Interviewer: An arginine on one of the target's helices lies against a binder phenylalanine, at a site that also offers leucines, glutamines and an acidic patch. The target is the Fe-S protein YdhL, of the DUF1289 family, from Comamonadaceae, and the binder is a nanobody.

The target sequence is: MTEQVDKPVELPVASPAPLAARTKQVRVTGAFAADYADIVPSPCVSLCKMNADRSHCIGCYRSIDEIRAWSKADTAERQQIWLQALGRAGLGTNGRPLLPTV

The starting nanobody is: DVQLVESGGGLVQAGGSLRLSCAASGFTSKIILMFWGRQAPGKGREWVSGIVGSGKDTFYASSVKGRFTISRDNAKNTLYLQMNNLKPEDTALYYCATLALVKPADLELYYYWGQGTQVTVSS

In silico complex, binder last:
Amino acid sequence: MTEQVDKPVELPVASPAPLAARTKQVRVTGAFAADYADIVPSPCVSLCKMNADRSHCIGCYRSIDEIRAWSKADTAERQQIWLQALGRAGLGTNGRPLLPTV
Amino acid sequence: DVQLVESGGGLVQAGGSLRLSCAASGFTSKIILMFWGRQAPGKGREWVSGIVGSGKDTFYASSVKGRFTISRDNAKNTLYLQMNNLKPEDTALYYCATLALVKPADLELYYYWGQGTQVTVSS
């Protein structure tokens, strides 16, 4: 019998539910395809507040450096920032948790 | 195929230090993020520290910032956590996790989790 893994690791200030919903919206545009060539929509969910140690935004899970880099980033760089933010939130590009099941 | 193996845990007195390692193997695609989490008895999982695949950005939970240092050896795909000034409340199962692309064409992500290594800090 394998031990069942609980929810993704979460920070104490906020949950990833707004980012999960935003991710599903953005997925519909095709922005998570490697050959996507248009403007990648941002992960911003209008919760513009950093967590307690200022490592990332509590809404979109981007670091300060990633937020600063966004406007100058090309498509691939924006996709990379998305993947890093989703990783911090424990989400896949389908907006679902990345937990293994037992 | 993919395997994450944590080591370096043990019993240590408060104020002491330990260095955790996580050896990652079997990855055939880009690693996006690596991090350490922990779970104390009777508590939920807690995010501890992470590092992006480039090694450029590190992040820490406030409870460990200044005491713990995450680092990565890119050549060996090995993640480290240097834990200094340990406190009894740091007692937990520490596990590493890796976020990587499964299908590069679709940017499909998968978390890979290790089994964990126990850290016990006595008072």

How should we read the comparisons?

Designer: All structures and effects on binding are computed with a model, and none is measured. Each variant is compared with the incumbent, the best design so far. Numbering runs sequentially along each chain, with no antibody scheme, so that arginine is target R88 and its partner is binder F59.

Interviewer: What does F59->K, in CDR2, do?

Designer: Predicted binding is weaker. The phenylalanine ring rests against target R88, whereas the lysine variant cannot be placed reliably. Trading a flat ring for a positive charge beside an arginine is plausibly unfavorable, but that is an inference from the starting structure.

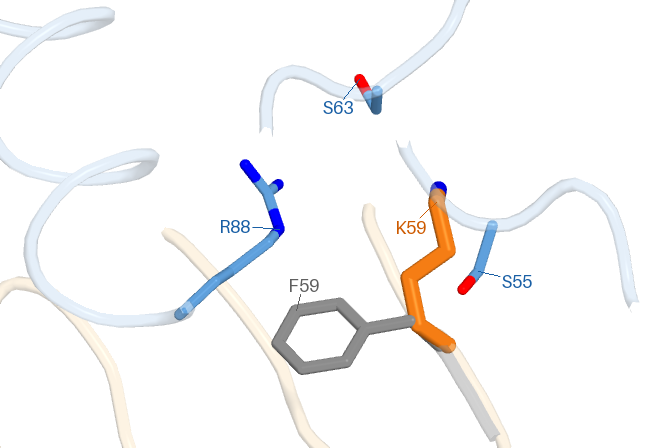
F59->K laid onto the earlier design's pose, with the old side chain gray, the new one orange, and target S55, S63 and R88 blue. Only one of the repeated predictions is pictured each time, with dashes for its possible hydrogen bonds; the description keeps to bonds found in a majority of the models.

Interviewer: And Y111->R, in CDR3?

Designer: Expected affinity is about the same, so the starting design stays. The tyrosine touches target L98 and hydrogen-bonds to the backbone of target G87. Arginine keeps the L98 contact and loses that bond, while its backbone pairs with that of target T101. The changes may offset each other.

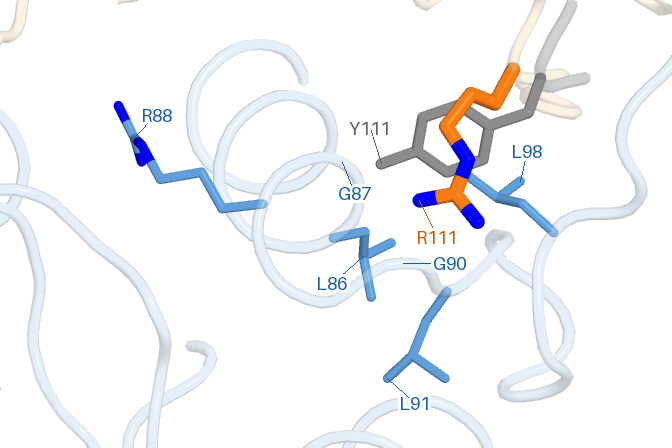
Y111->R, with target G87, L91 and L98.

Interviewer: What about L109->F, in the same loop?

Designer: It is expected to reduce affinity. The leucine sits against L83 on the target helix. Phenylalanine is also hydrophobic, but its wider, rigid ring may fit that spot poorly. The variant has no dependable pose to confirm this.

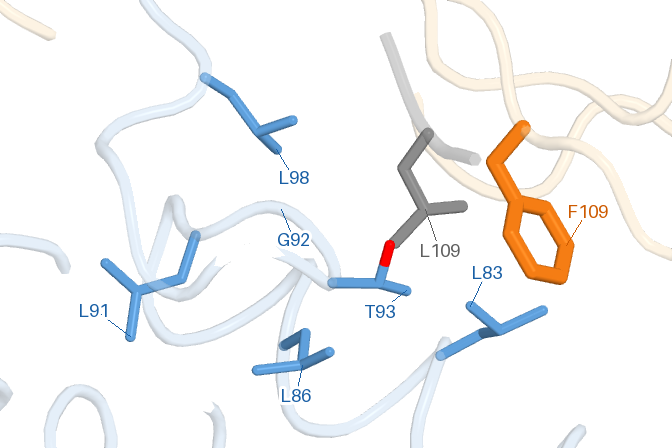
L109->F, with target L83, L86 and L98.

Interviewer: How does L107->T, also in CDR3, compare?

Designer: Binding is predicted to be weaker. The leucine nestles against target F32, A34 and Q79, and its backbone hydrogen-bonds to target T93. How the variant docks is uncertain, though a shorter, more polar threonine would probably cover this largely nonpolar patch less well.

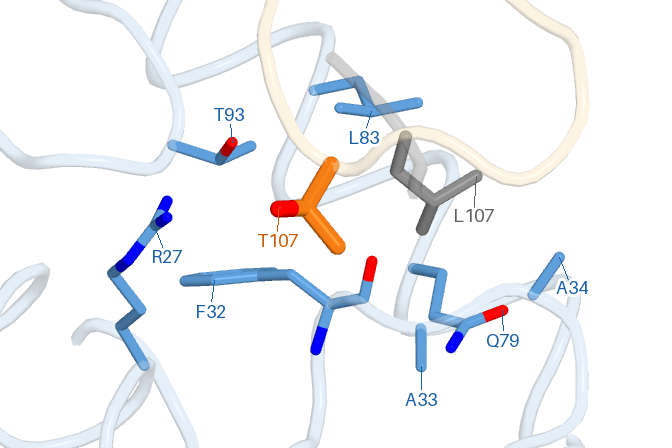
L107->T laid onto the earlier design's pose, with target F32, A34, Q79 and T93.

Interviewer: What happens with Y111->A?

Designer: Predicted binding is stronger, and this variant becomes the incumbent. Alanine gives up the hydrogen bond to target G87 but still touches target L98, and the nanobody shifts its position. Since the long arginine makes little difference here, a small side chain may be what lets the surfaces settle together. The tyrosine's hydrogen bond appears dispensable.

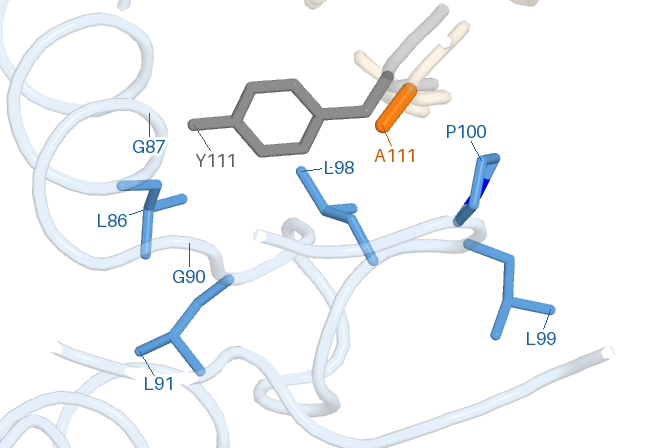
Y111->A, with target G87, L98 and P100.

Interviewer: With that alanine carried forward, what does F59->Y do?

Designer: The substitution is expected to reduce affinity. The ring still lies against target R88, and tyrosine adds a hydrogen bond to it, so the contacts alone don't explain the loss. One possibility is that the hydroxyl gives up more in leaving water than it recovers at the interface.

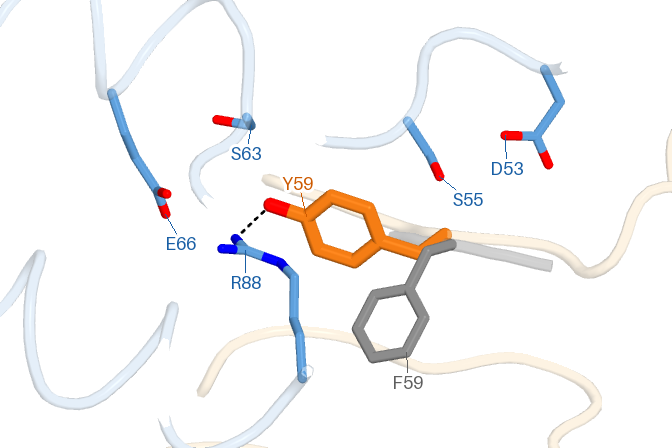
F59->Y, with target S55, E66 and R88.

Interviewer: And L99->H, near the start of CDR3?

Designer: That also gives weaker predicted binding. Like the leucine, histidine contacts target G87 and L98, and it adds a hydrogen bond to the G87 backbone. Elsewhere, binder E108 gains a salt bridge with target R27 and a hydrogen bond to target T93, while binder L109 reaches target L98. The cost of partly burying a polar ring may outweigh these additions.

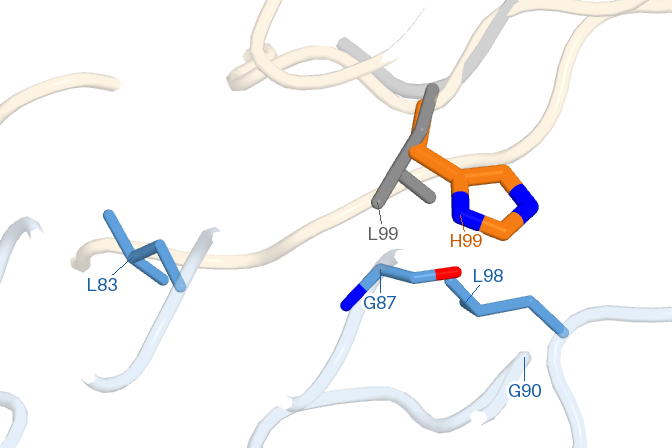
L99->H, with target L83, G87 and L98.

Interviewer: What comes of D106->V, further along CDR3?

Designer: It is expected to enhance affinity, and it joins Y111->A in the incumbent. The aspartate only grazes target F32 and T93, and valine just brushes those and target A33. Such light contacts explain little. Removing a charge beside the hydrophobic F32 could help, as could a change in the loop's preferred shape.

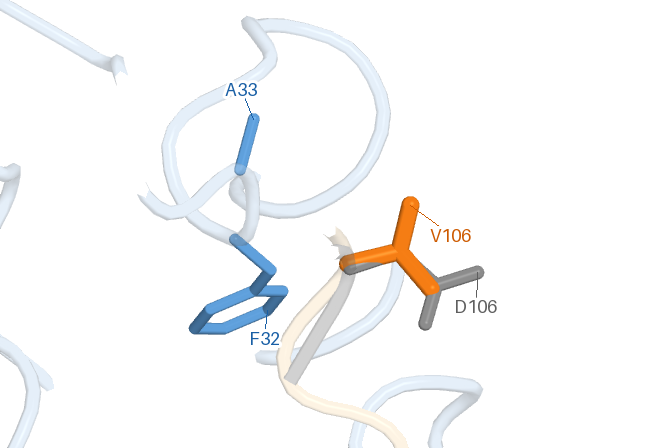
D106->V, with target F32 and A33.

Interviewer: Over in CDR2, how does V52->Q fare?

Designer: Predicted binding weakens. Valine leans on target Q84, and glutamine keeps that contact while adding a hydrogen bond. A flexible amide has to shed water and lose freedom to make such a bond, which may be why the compact valine is preferred.

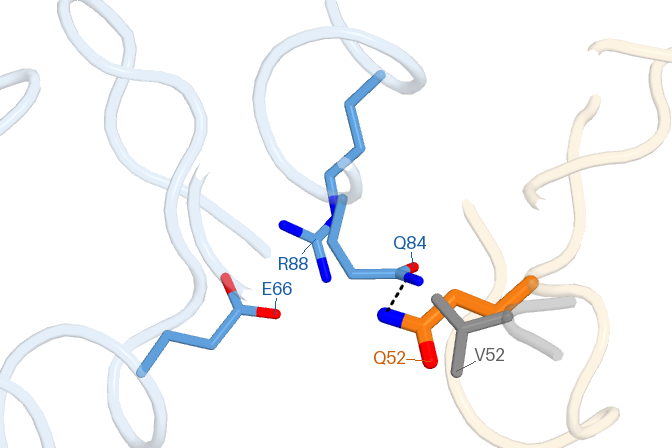
V52->Q, with target E66, Q84 and R88.

Interviewer: What about D57->Q, in that same loop?

Designer: The expected effect is reduced affinity. The aspartate sits near target D65 and E66, which share its negative charge, so a neutral residue might seem helpful. But glutamine makes only glancing contact with target S63 and E66, and the pose changes. Any relief of repulsion apparently fails to make up for what the aspartate provides.

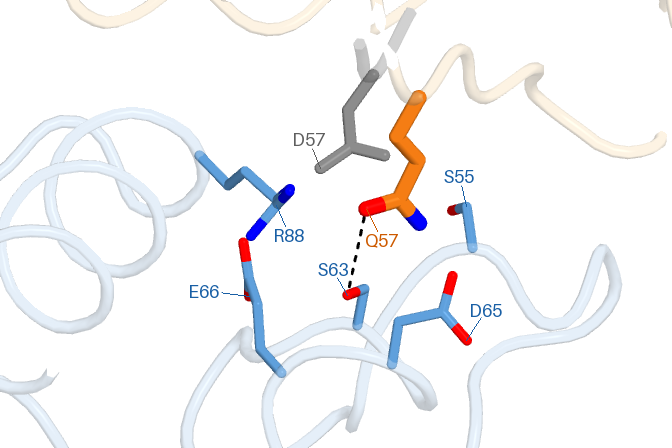
D57->Q, with target S63, D65, E66 and R88.

Interviewer: And D57->W?

Designer: Predicted binding is far weaker. The nanobody repositions, and where aspartate lies by the acidic patch, tryptophan merely skims target Q84. The large ring seems to find no pocket to repay the disruption.

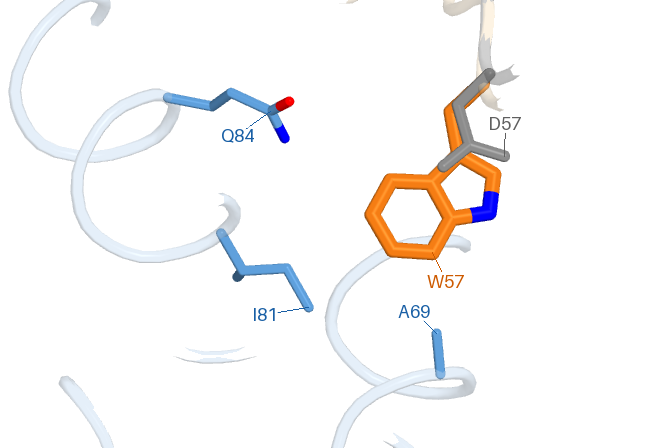
D57->W, with the old binder laid onto the new pose and target A69, I81 and Q84.

Interviewer: Back in CDR3, what does A105->F do?

Designer: It is expected to reduce affinity. Both residues make a backbone-to-backbone hydrogen bond with target A34, and the ring adds no packing of its own. Binder E108 picks up a salt bridge with target R27 and a hydrogen bond to target T93, but binder A111 loses touch with target L98. The extra bulk may disturb how the loop sits.

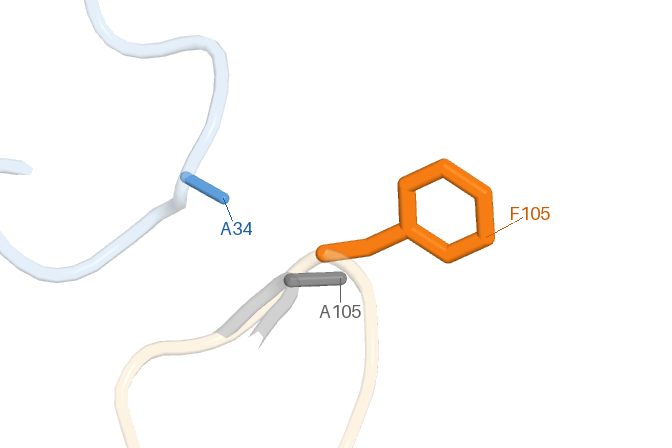
A105->F, with target A34.

Interviewer: How about A105->G?

Designer: Here too, predicted binding is weaker. The backbone bond to target A34 gives way to a faint contact, although binder E108 again gains the salt bridge with target R27. Glycine may loosen the loop. Taken together, the two variants suggest that alanine offers some restraint without much bulk.

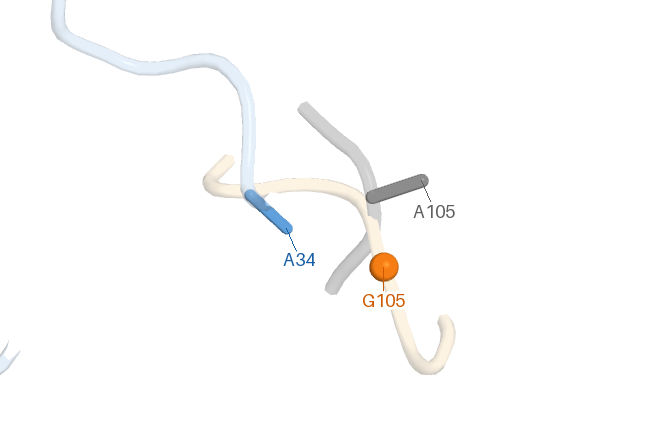
A105->G, with target A34.

Interviewer: What is the result of L99->I?

Designer: Stronger predicted binding, so it is carried forward with Y111->A and D106->V. In the outgoing incumbent, the leucine contacts only target L98, while isoleucine reaches target G87 as well. The pose shifts, and binder L107 loses a backbone hydrogen bond it has with target F32 in that design. Histidine also reaches G87, so the advantage probably lies in a differently branched shape that stays nonpolar.

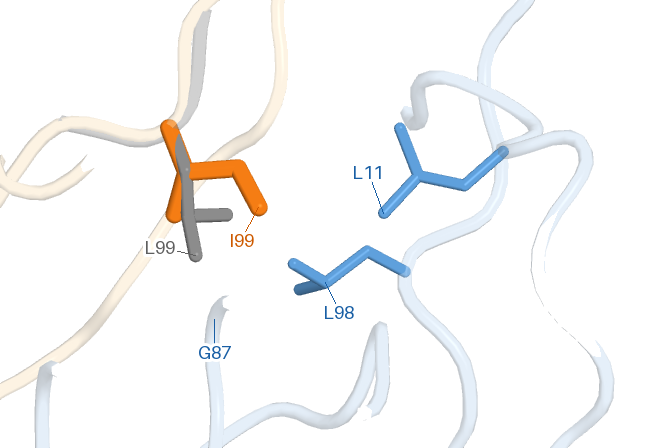
L99->I, with the old binder laid onto the new pose and target L11, G87 and L98.

Interviewer: On that incumbent, what does D57->F do in CDR2?

Designer: It is expected to reduce affinity sharply. In this incumbent the aspartate, still near target D65 and E66, forms a salt bridge with target R88. Phenylalanine loses the bridge and lies against D65. The nanobody moves, and its framework K65 loses a hydrogen bond to the backbone of target D53. Attraction to R88 may help explain why aspartate beats every replacement, though the bridge is not seen in the earlier comparisons.

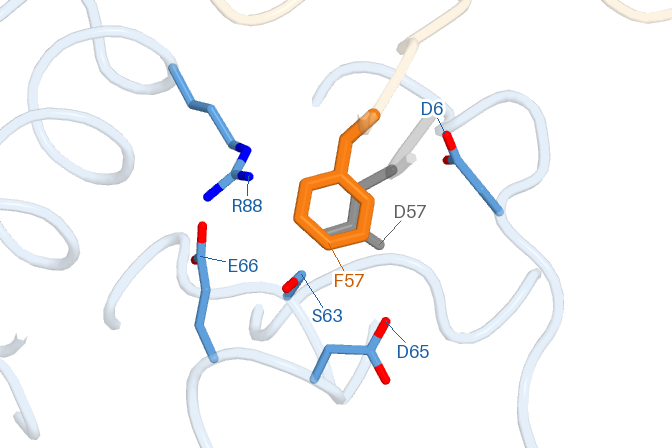
D57->F, with target D65, E66 and R88.

Interviewer: And L107->W, in CDR3?

Designer: Binding is predicted to be much weaker. The incumbent's leucine fits against target F32 and Q79, with its backbone bonded to target T93. No trustworthy arrangement emerges for the tryptophan variant, so crowding by the large ring is only a reasonable guess.

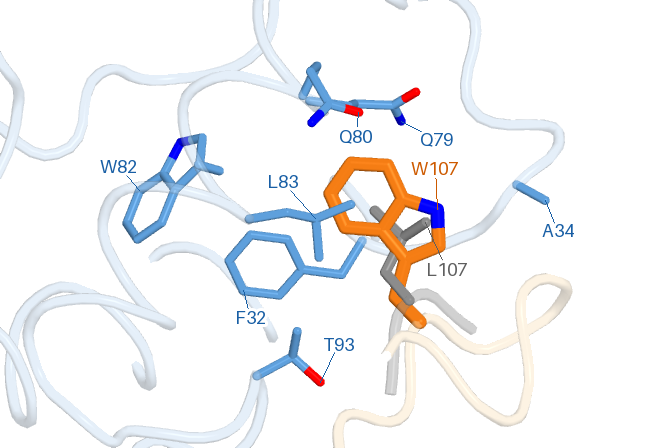
L107->W, with target F32, Q79, W82 and T93.

Interviewer: What about L107->R?

Designer: That is expected to reduce affinity greatly. Arginine keeps the contact with target F32 and the backbone bond to T93, touches target A34 and L83, and hydrogen-bonds to target Q79. Those contacts look favorable, but they put a charge in largely hydrophobic surroundings. With threonine and tryptophan also losing, this position seems to need both leucine's size and its nonpolar character.

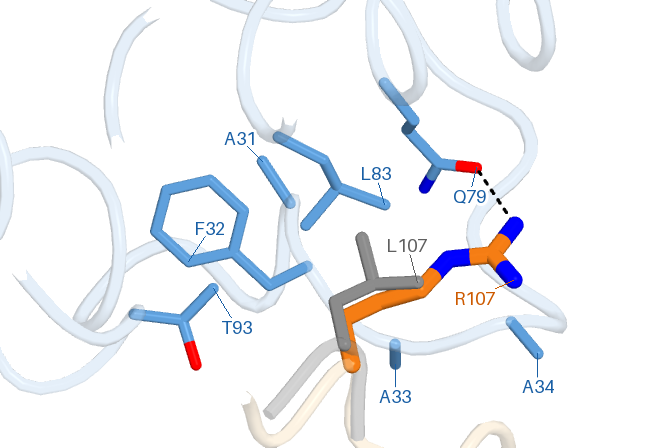
L107->R, with target F32, A34, Q79 and L83.

Interviewer: Which design comes out best overall?

Designer: The one carrying L99->I, D106->V and Y111->A, all in CDR3. Its predicted binding is far stronger than the starting design's, and its interface is modelled with moderate confidence.

Its sequence is: DVQLVESGGGLVQAGGSLRLSCAASGFTSKIILMFWGRQAPGKGREWVSGIVGSGKDTFYASSVKGRFTISRDNAKNTLYLQMNNLKPEDTALYYCATIALVKPAVLELYAYWGQGTQVTVSS

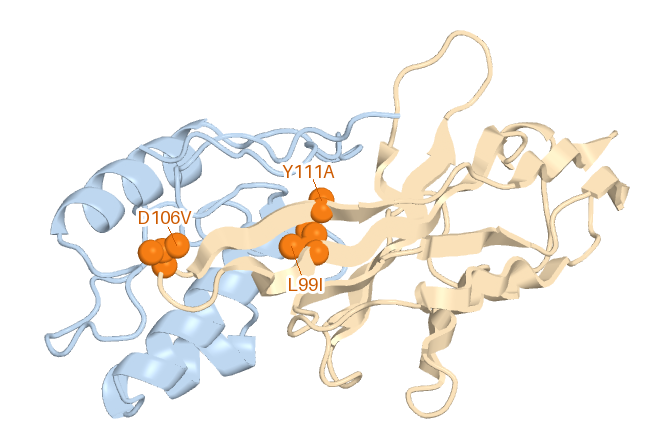
The whole final complex, with the target pale blue, the binder pale orange, and the side chains that differ from the start as orange spheres.

Interviewer: So what does this target want from a binder?

Designer: The predictions favor a CDR3 with modestly sized, nonpolar side chains at the interface. That means leucine at binder 107 against target F32 and Q79, leucine at 109 against target L83, and isoleucine at 99 against target G87 and L98. Alanine suits binder 111, beside target L98, and binder 105, whose backbone pairs with target A34. Valine is preferred to aspartate at binder 106, despite little direct contact.

In CDR2, they favor keeping V52, along with F59 to lie against target R88 and D57 to pair with its charge. Binder K30 and I32 also meet the target helix, at Q80 and at L83 and Q84 respectively, but no variant tests them.

They argue against aromatic bulk at binder 57, 105, 107 and 109, positive charge at 59 and 107, and glycine at 105. They also discourage trading a nonpolar side chain for an extra hydrogen bond: at binder 52, 59, 99 and 107, the new bond forms in the model, yet predicted binding is weaker.